# Minibinder variants against a Rhodoblastus globin

The target was a globin domain-containing protein from Rhodoblastus sp.

Target sequence: MTRDQAQIVEDSFAAIGPVTLAMGEAFYENLFETAPDMRALFSHETSDQAMRFAQVLAYVVSNLRAPDQLLPIIRNLGARHREFGVVAEHFAPFKTALLRTLRDKMGNHWGTEVETAWSSTFDMLAKEMQNA

Starting binder sequence: MSEKEKEKIIKKLDDFFDEVKDLVKKNNPSPSVKEFFDILEDQVKLFTKKIRESKSPEQVKQLAFILKANMIILRNLILKEAQ

All structures were computed, and the effect of each substitution was inferred from a predicted interface rather than measured.

## F36N

The first variant replaced F36, in the binder's second helix, with asparagine. The phenylalanine had rested against target F13, G17 and P18.

Predicted binding was far weaker, and the starting design remained the baseline. The variant could not be placed reliably on the target. A small polar amide was probably a poor replacement for a ring covering this largely nonpolar patch.

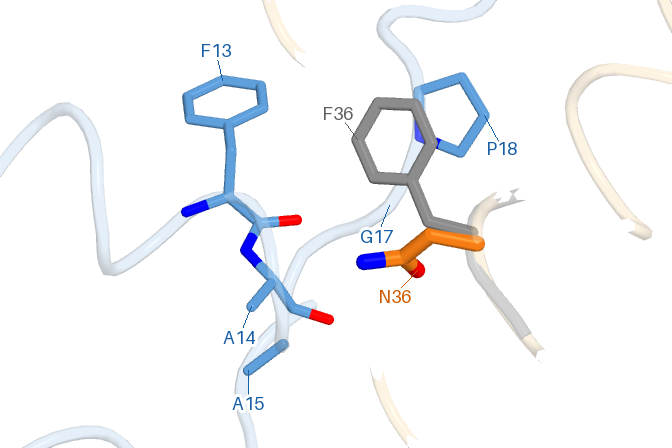
F36N laid onto the earlier pose near target F13, G17 and P18, with the old side chain gray, the new one orange and target residues blue. Here and below, any dashes link polar atoms that lie close in one sampled model; a bond that most other predictions lack is treated as absent in the text.

## N70H

Binder N70, in the third helix, lay against the target loop at P18 and V19 and hydrogen-bonded to the V19 backbone. Here it became histidine.

The variant scored far below the baseline and was dropped. No dependable binding arrangement emerged. Histidine can form hydrogen bonds too, but its bulkier ring may not have matched the reach and angle of the asparagine amide.

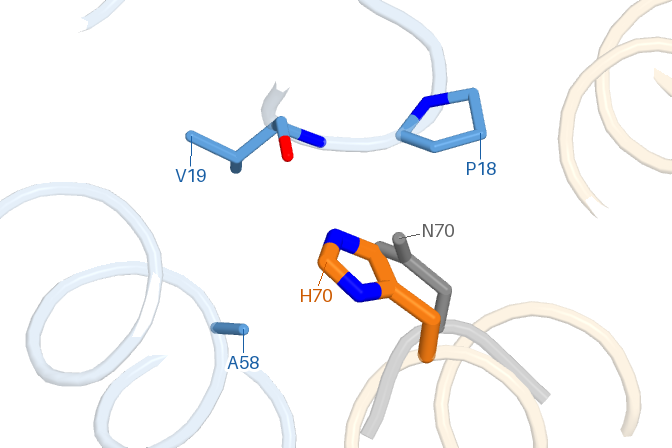
N70H beside target P18, V19 and A58.

## F65L

Leucine replaced binder F65, a third-helix residue that leaned on target Q55 and Y59.

The modelled interface improved, and F65L entered the baseline. Leucine kept both contacts, while binder S32 eased away from target A14. The site evidently did not need an aromatic ring, and a smaller hydrophobic group may have fitted more comfortably against the target helix.

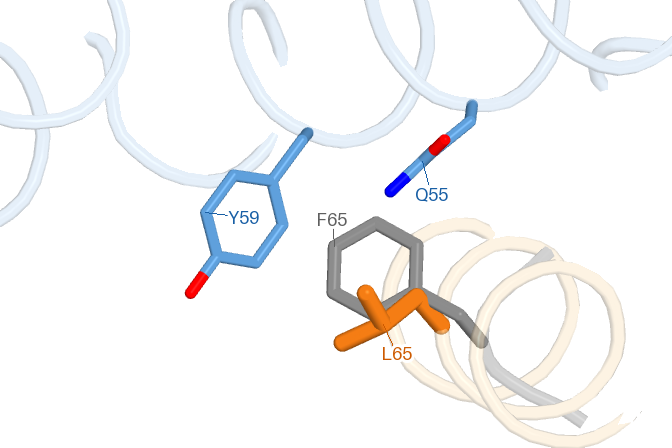
F65L with target Q55 and Y59.

## F36Y, F47L and I66N

This variant changed binder F36, on target F13, G17 and P18; binder F47, on target L21; and binder I66, on target A54 and Q55.

Together, the substitutions were predicted to impair binding severely, and none was kept. Y36 retained the old contacts, but L47 made no consistent contact. N66 instead touched target M51 and bonded to the V19 backbone, while binder Q43 lost its own bond there and binder Q62 lost hold of target M51 and Q55. Reduced hydrophobic packing at binder positions 47 and 66 was a plausible cause, though neither change was isolated.

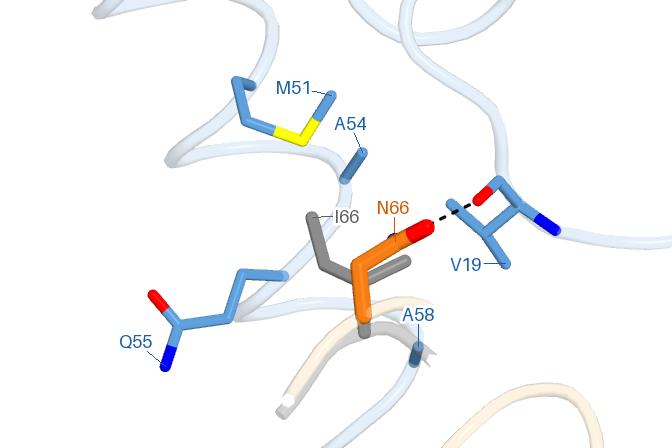
I66N among target V19, M51, A54, Q55 and A58.

## F36L, F47Y and K80Q

Binder F36 and F47, which covered target F13, G17, P18 and L21, were changed along with binder K80, which touched target Q7 and formed a salt bridge with D11.

The modelled interface deteriorated sharply, leaving the baseline unchanged. The prediction settled on no convincing complex. The variant had removed a ring, added a hydroxyl at a hydrophobic contact and neutralized a paired charge, and any of these could have contributed.

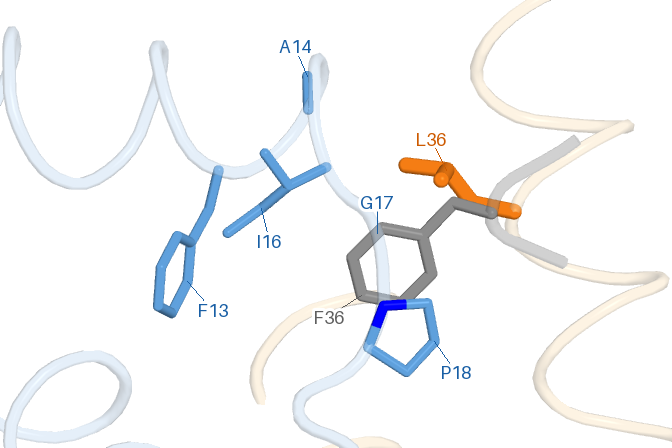
F36L near target F13, A14, G17 and P18.

## Q59W

Binder Q59, in the third helix, only grazed target M51. It was exchanged for tryptophan.

Predicted binding was weaker, so glutamine stayed. W59 did pack against target M51, and binder K80 lay closer against target D11, but binder Q62 lost a hydrogen bond to target Q55. The large indole may have disturbed its neighbours more than the added packing was worth.

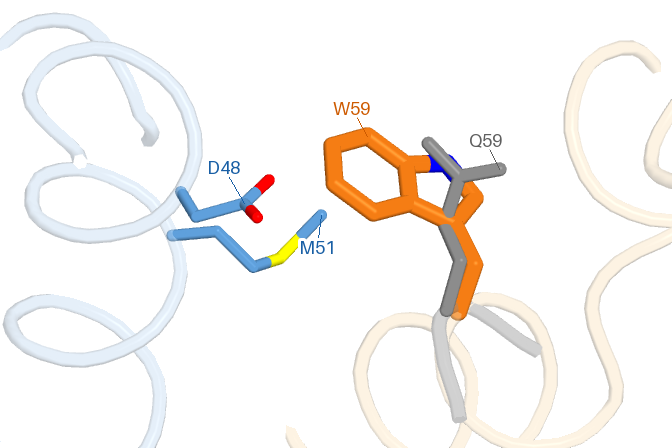
Q59W alongside target D48 and M51.

## F47K

Lysine was placed at binder position 47, in the second helix, where phenylalanine had contacted target L21.

This variant fell far below the baseline in the predictions and was discarded. Its position on the target was uncertain. A flexible, charged side chain probably could not supply the broad nonpolar face that the ring had offered to leucine.

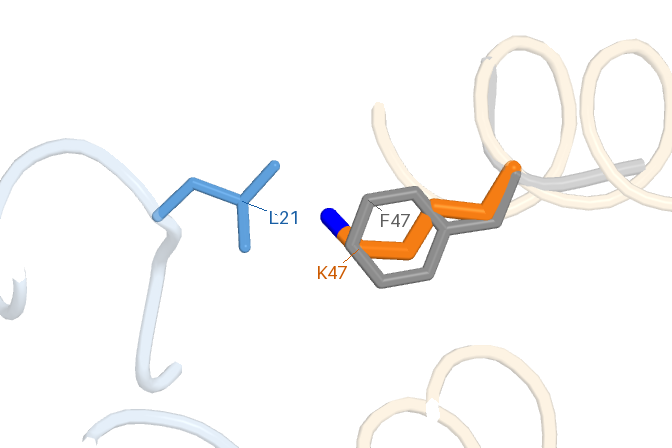
F47K laid onto the earlier pose next to target L21.

## L77Q

Binder L77, late in the third helix, sat against target D11, F13 and A14. This variant made it glutamine.

The substitution was predicted to impair binding greatly and was not retained. Q77 touched only target A14. The loss of contact with target F13 suggested that this site depended on a hydrophobic side chain nestling against the ring.

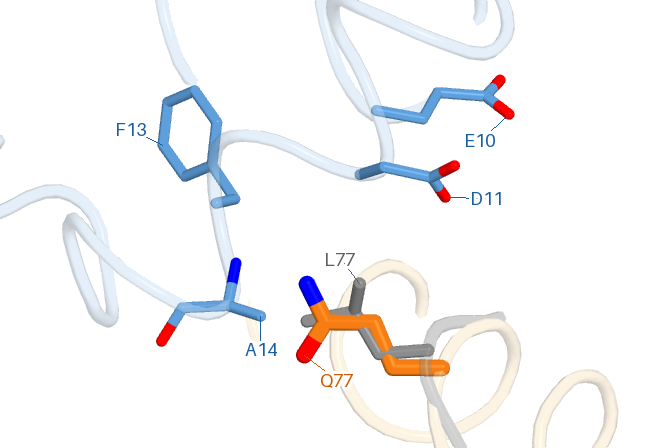
L77Q with target E10, D11, F13 and A14.

## Q59E, L65A and L77M

Three third-helix residues changed together: binder Q59, at the edge of target M51; binder L65, on target Q55 and Y59; and binder L77, on target D11, F13 and A14.

The combination scored below the baseline, which was kept. E59 packed on target M51 and binder S32 regained target A14. However, A65 no longer reached target Y59, M77 kept F13 and A14 but lost D11, and the hydrogen bond from binder Q62 to target Q55 disappeared. Alanine may have been too short, but its effect could not be separated from the others.

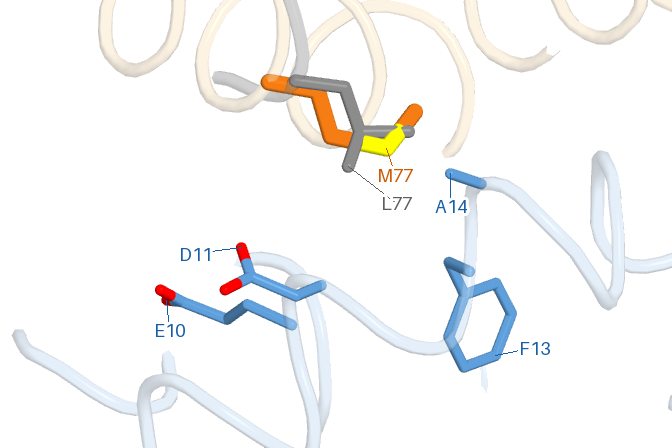
L77M beside target E10, D11, F13 and A14.

## Q43F, Q62M and L77M

Binder Q43 had hydrogen-bonded to the target V19 backbone, and binder Q62 had touched target M51 and bonded to Q55. Both became hydrophobic, while methionine replaced binder L77 beside target D11, F13 and A14.

Predicted binding was much weaker, and all three were set aside. No trustworthy pose was found. Neither phenylalanine nor methionine could reproduce the glutamines' hydrogen bonds, which offered a possible explanation without identifying one responsible substitution.

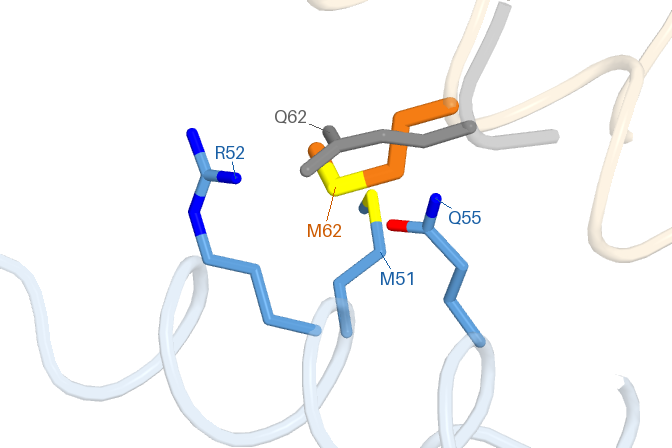
Q62M near target M51, R52 and Q55.

## N70I

Isoleucine replaced binder N70, the residue that touched target P18 and V19 and bonded to the V19 backbone.

The modelled interface deteriorated greatly, so asparagine was retained. The binder again lacked a well-defined placement. Although proline and valine are nonpolar, isoleucine offered the loop backbone no hydrogen-bonding partner. Taken with N70H, this suggested that both the size and the polarity of asparagine mattered.

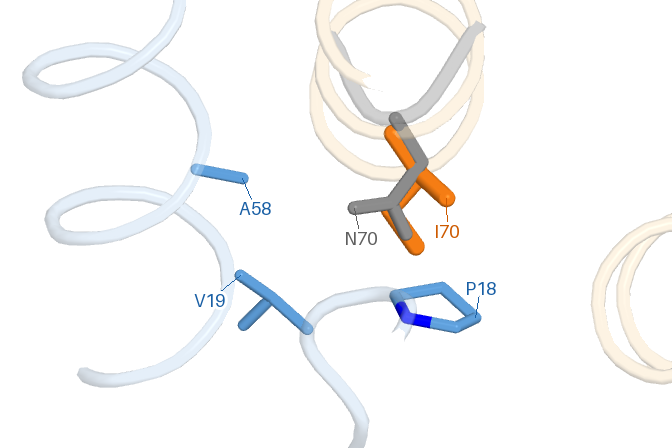
N70I laid onto the earlier pose by target P18, V19 and A58.

## L77K

Binder L77, packed against target D11, F13 and A14, was changed to lysine.

The variant scored far below the baseline and went no further. K77 contacted only target A14, forming no salt bridge with the nearby acidic residues. Binder F36 and I73 picked up contacts with target A14, and F36 lost target F13. As with glutamine, a polar tip seemed to leave target F13 poorly covered.

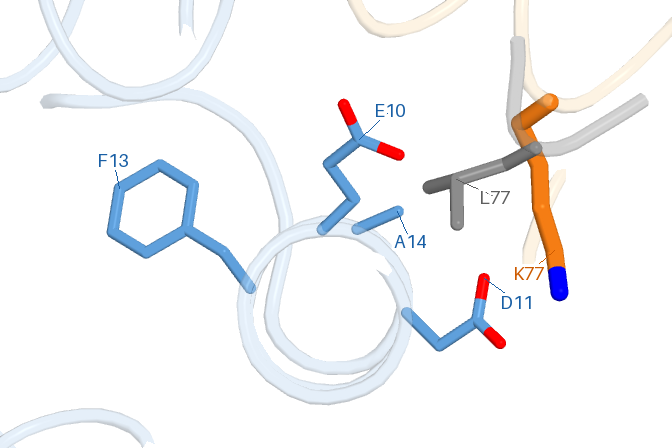
L77K among target E10, D11, F13 and A14.

## F36Y

Tyrosine was introduced alone at binder position 36, where phenylalanine met target F13, G17 and P18.

Predicted binding was essentially unchanged, and the baseline kept phenylalanine. Y36 preserved the same contacts, so the ring appeared to be the useful feature and the hydroxyl merely tolerated. This also pointed toward F47L, I66N or the combination as the trouble in the earlier variant containing F36Y.

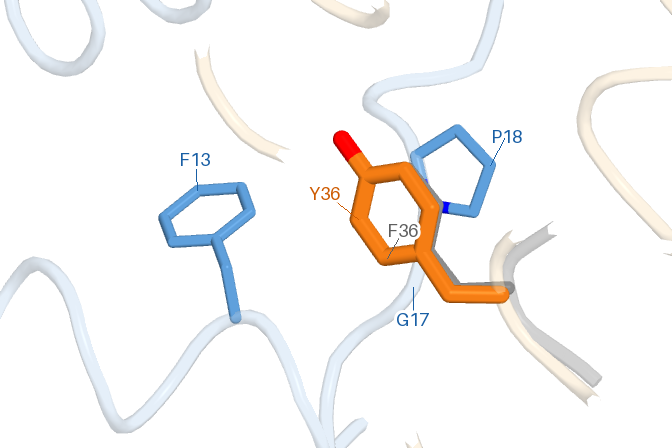
F36Y against target F13, G17 and P18.

## F36N, F47D and I66Q

Polar residues replaced binder F36, on target F13, G17 and P18; binder F47, on target L21; and binder I66, on target A54 and Q55.

The set was predicted to impair binding heavily and was rejected. The binder adopted a different pose, with N36 touching target M51 and hydrogen-bonding to D48, R52 and Q55. Q66 met target P18, V19 and A58 and bonded to the V19 backbone, while D47 had no stable partner. The new hydrogen bonds apparently did not compensate for the lost hydrophobic anchors.

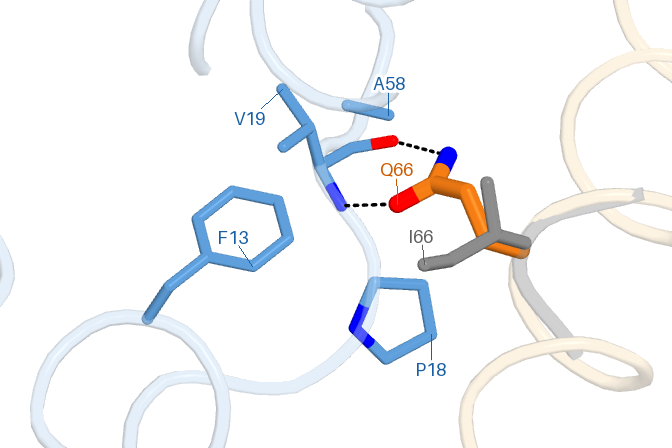
I66Q with target F13, P18, V19 and A58, with the old binder laid onto the new pose.

## S32T

Binder S32, early in the second helix, made only glancing contact with target A14. Threonine added a methyl group there.

The modelled interface deteriorated, and serine stayed. T32 packed on target A14, and binder K80 gained packing on target D11 while binder L77 lost it. These small shifts did not clearly explain the result.

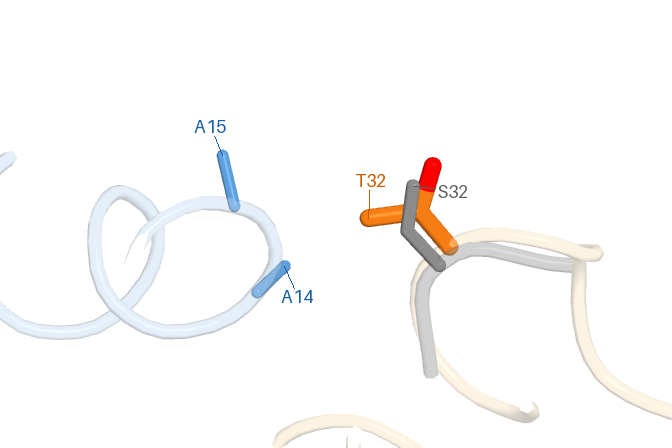
S32T next to target A14 and A15.

## A69G, I72K and K80R

This variant altered binder A69, on target A58; binder I72, on target S62; and binder K80, which touched target Q7 and paired with D11.

Predicted binding was stronger, and all three substitutions joined F65L in the baseline. G69 only brushed target A58 and S62, and K72 kept the S62 contact. R80 maintained the salt bridge and added a hydrogen bond to target Q7. Binder S32 regained target A14, while binder Q62 lost its bond to target Q55. Arginine's broader hydrogen-bonding group may have helped, as might a closer approach allowed by glycine, but the credit belonged to the set.

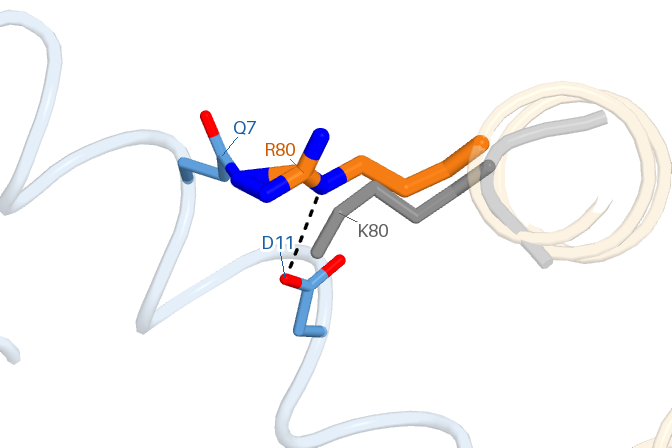
K80R with target Q7 and D11.

## L65V

In the updated baseline, binder L65 touched target Q55 but no longer Y59. It was shortened to valine.

The variant scored above the baseline and replaced it. V65 contacted both target residues, and binder Q62 packed on target Q55 and recovered its hydrogen bond, while binder S32 again left target A14. A compact branched side chain may have let the helices sit closer while still reaching target Y59, which alanine had not done.

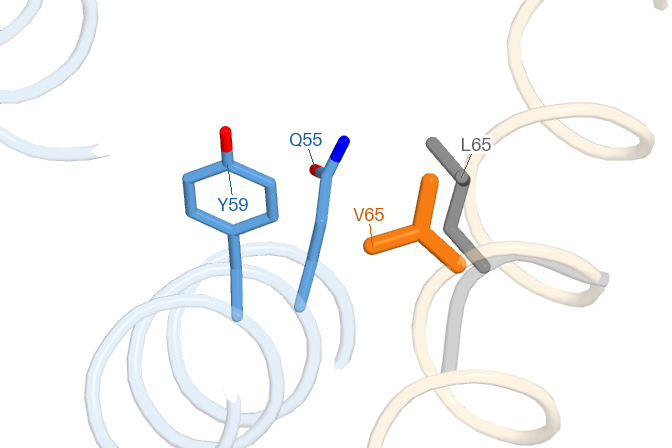
L65V beside target Q55 and Y59.

## Q43L, V65L and L77Q

The substitutions here fell on binder Q43, bonded to the target V19 backbone; binder V65, on target Q55 and Y59; and binder L77, on target D11, F13 and A14.

Predicted binding was far weaker, and the baseline stood. The complex could not be modelled with confidence. L77Q had been very damaging alone and leucine had scored below valine at binder position 65, so the cost of losing the Q43 hydrogen bond remained unknown.

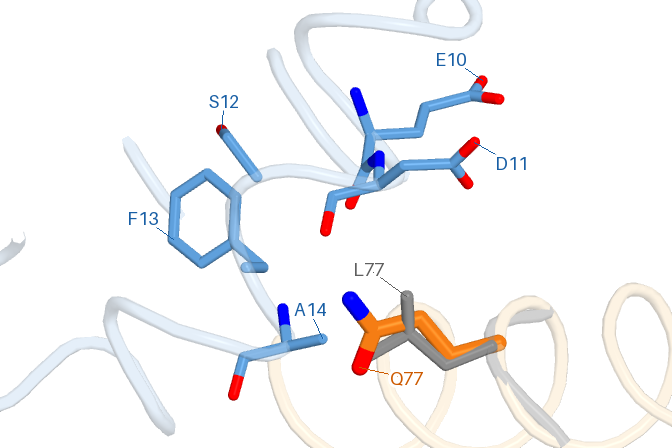
L77Q laid onto the earlier pose near target E10, D11, F13 and A14.

## The resulting design and the target's preferences

The best design carried F65V, A69G, I72K and K80R. It scored far above the start, with a confidently predicted interface.

Final binder sequence: MSEKEKEKIIKKLDDFFDEVKDLVKKNNPSPSVKEFFDILEDQVKLFTKKIRESKSPEQVKQLAVILKGNMKILRNLILREAQ

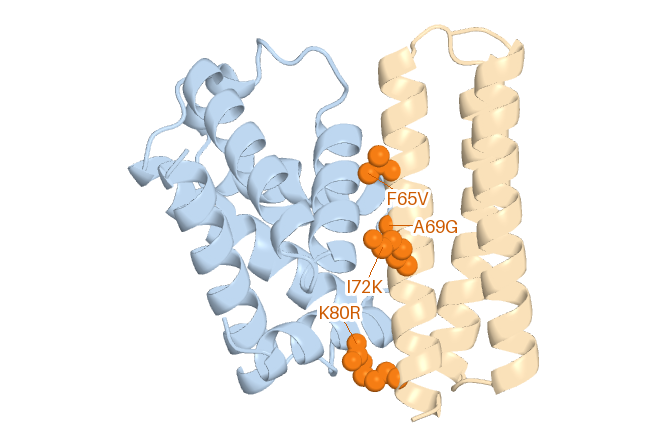
The whole final complex, with the target pale blue, the binder pale orange and the side chains that differ from the start as orange spheres.

The predictions favored hydrophobic anchors: an aromatic ring at binder position 36 over target F13, G17 and P18, phenylalanine at 47 against target L21, and leucine at 77 against target F13 and A14. Binder I39, L63, I66 and I73 added packing, though none was changed alone. At binder position 65, compact valine was favored over leucine, and leucine over phenylalanine.

The target V19 backbone was best served by asparagine at binder position 70, accompanied by binder Q43. Polar contacts completed the final model: binder E58 paired with target R52, binder Q62 bonded to target Q55, and binder K72 bonded to target N63. Binder R80 bridged target E10 and D11, despite lying near the like-charged target R65.

The predictions argued against polar or charged replacements for the anchors, histidine or isoleucine at binder position 70, and added bulk at binder positions 32 and 59, where extra contact came with weaker predicted binding.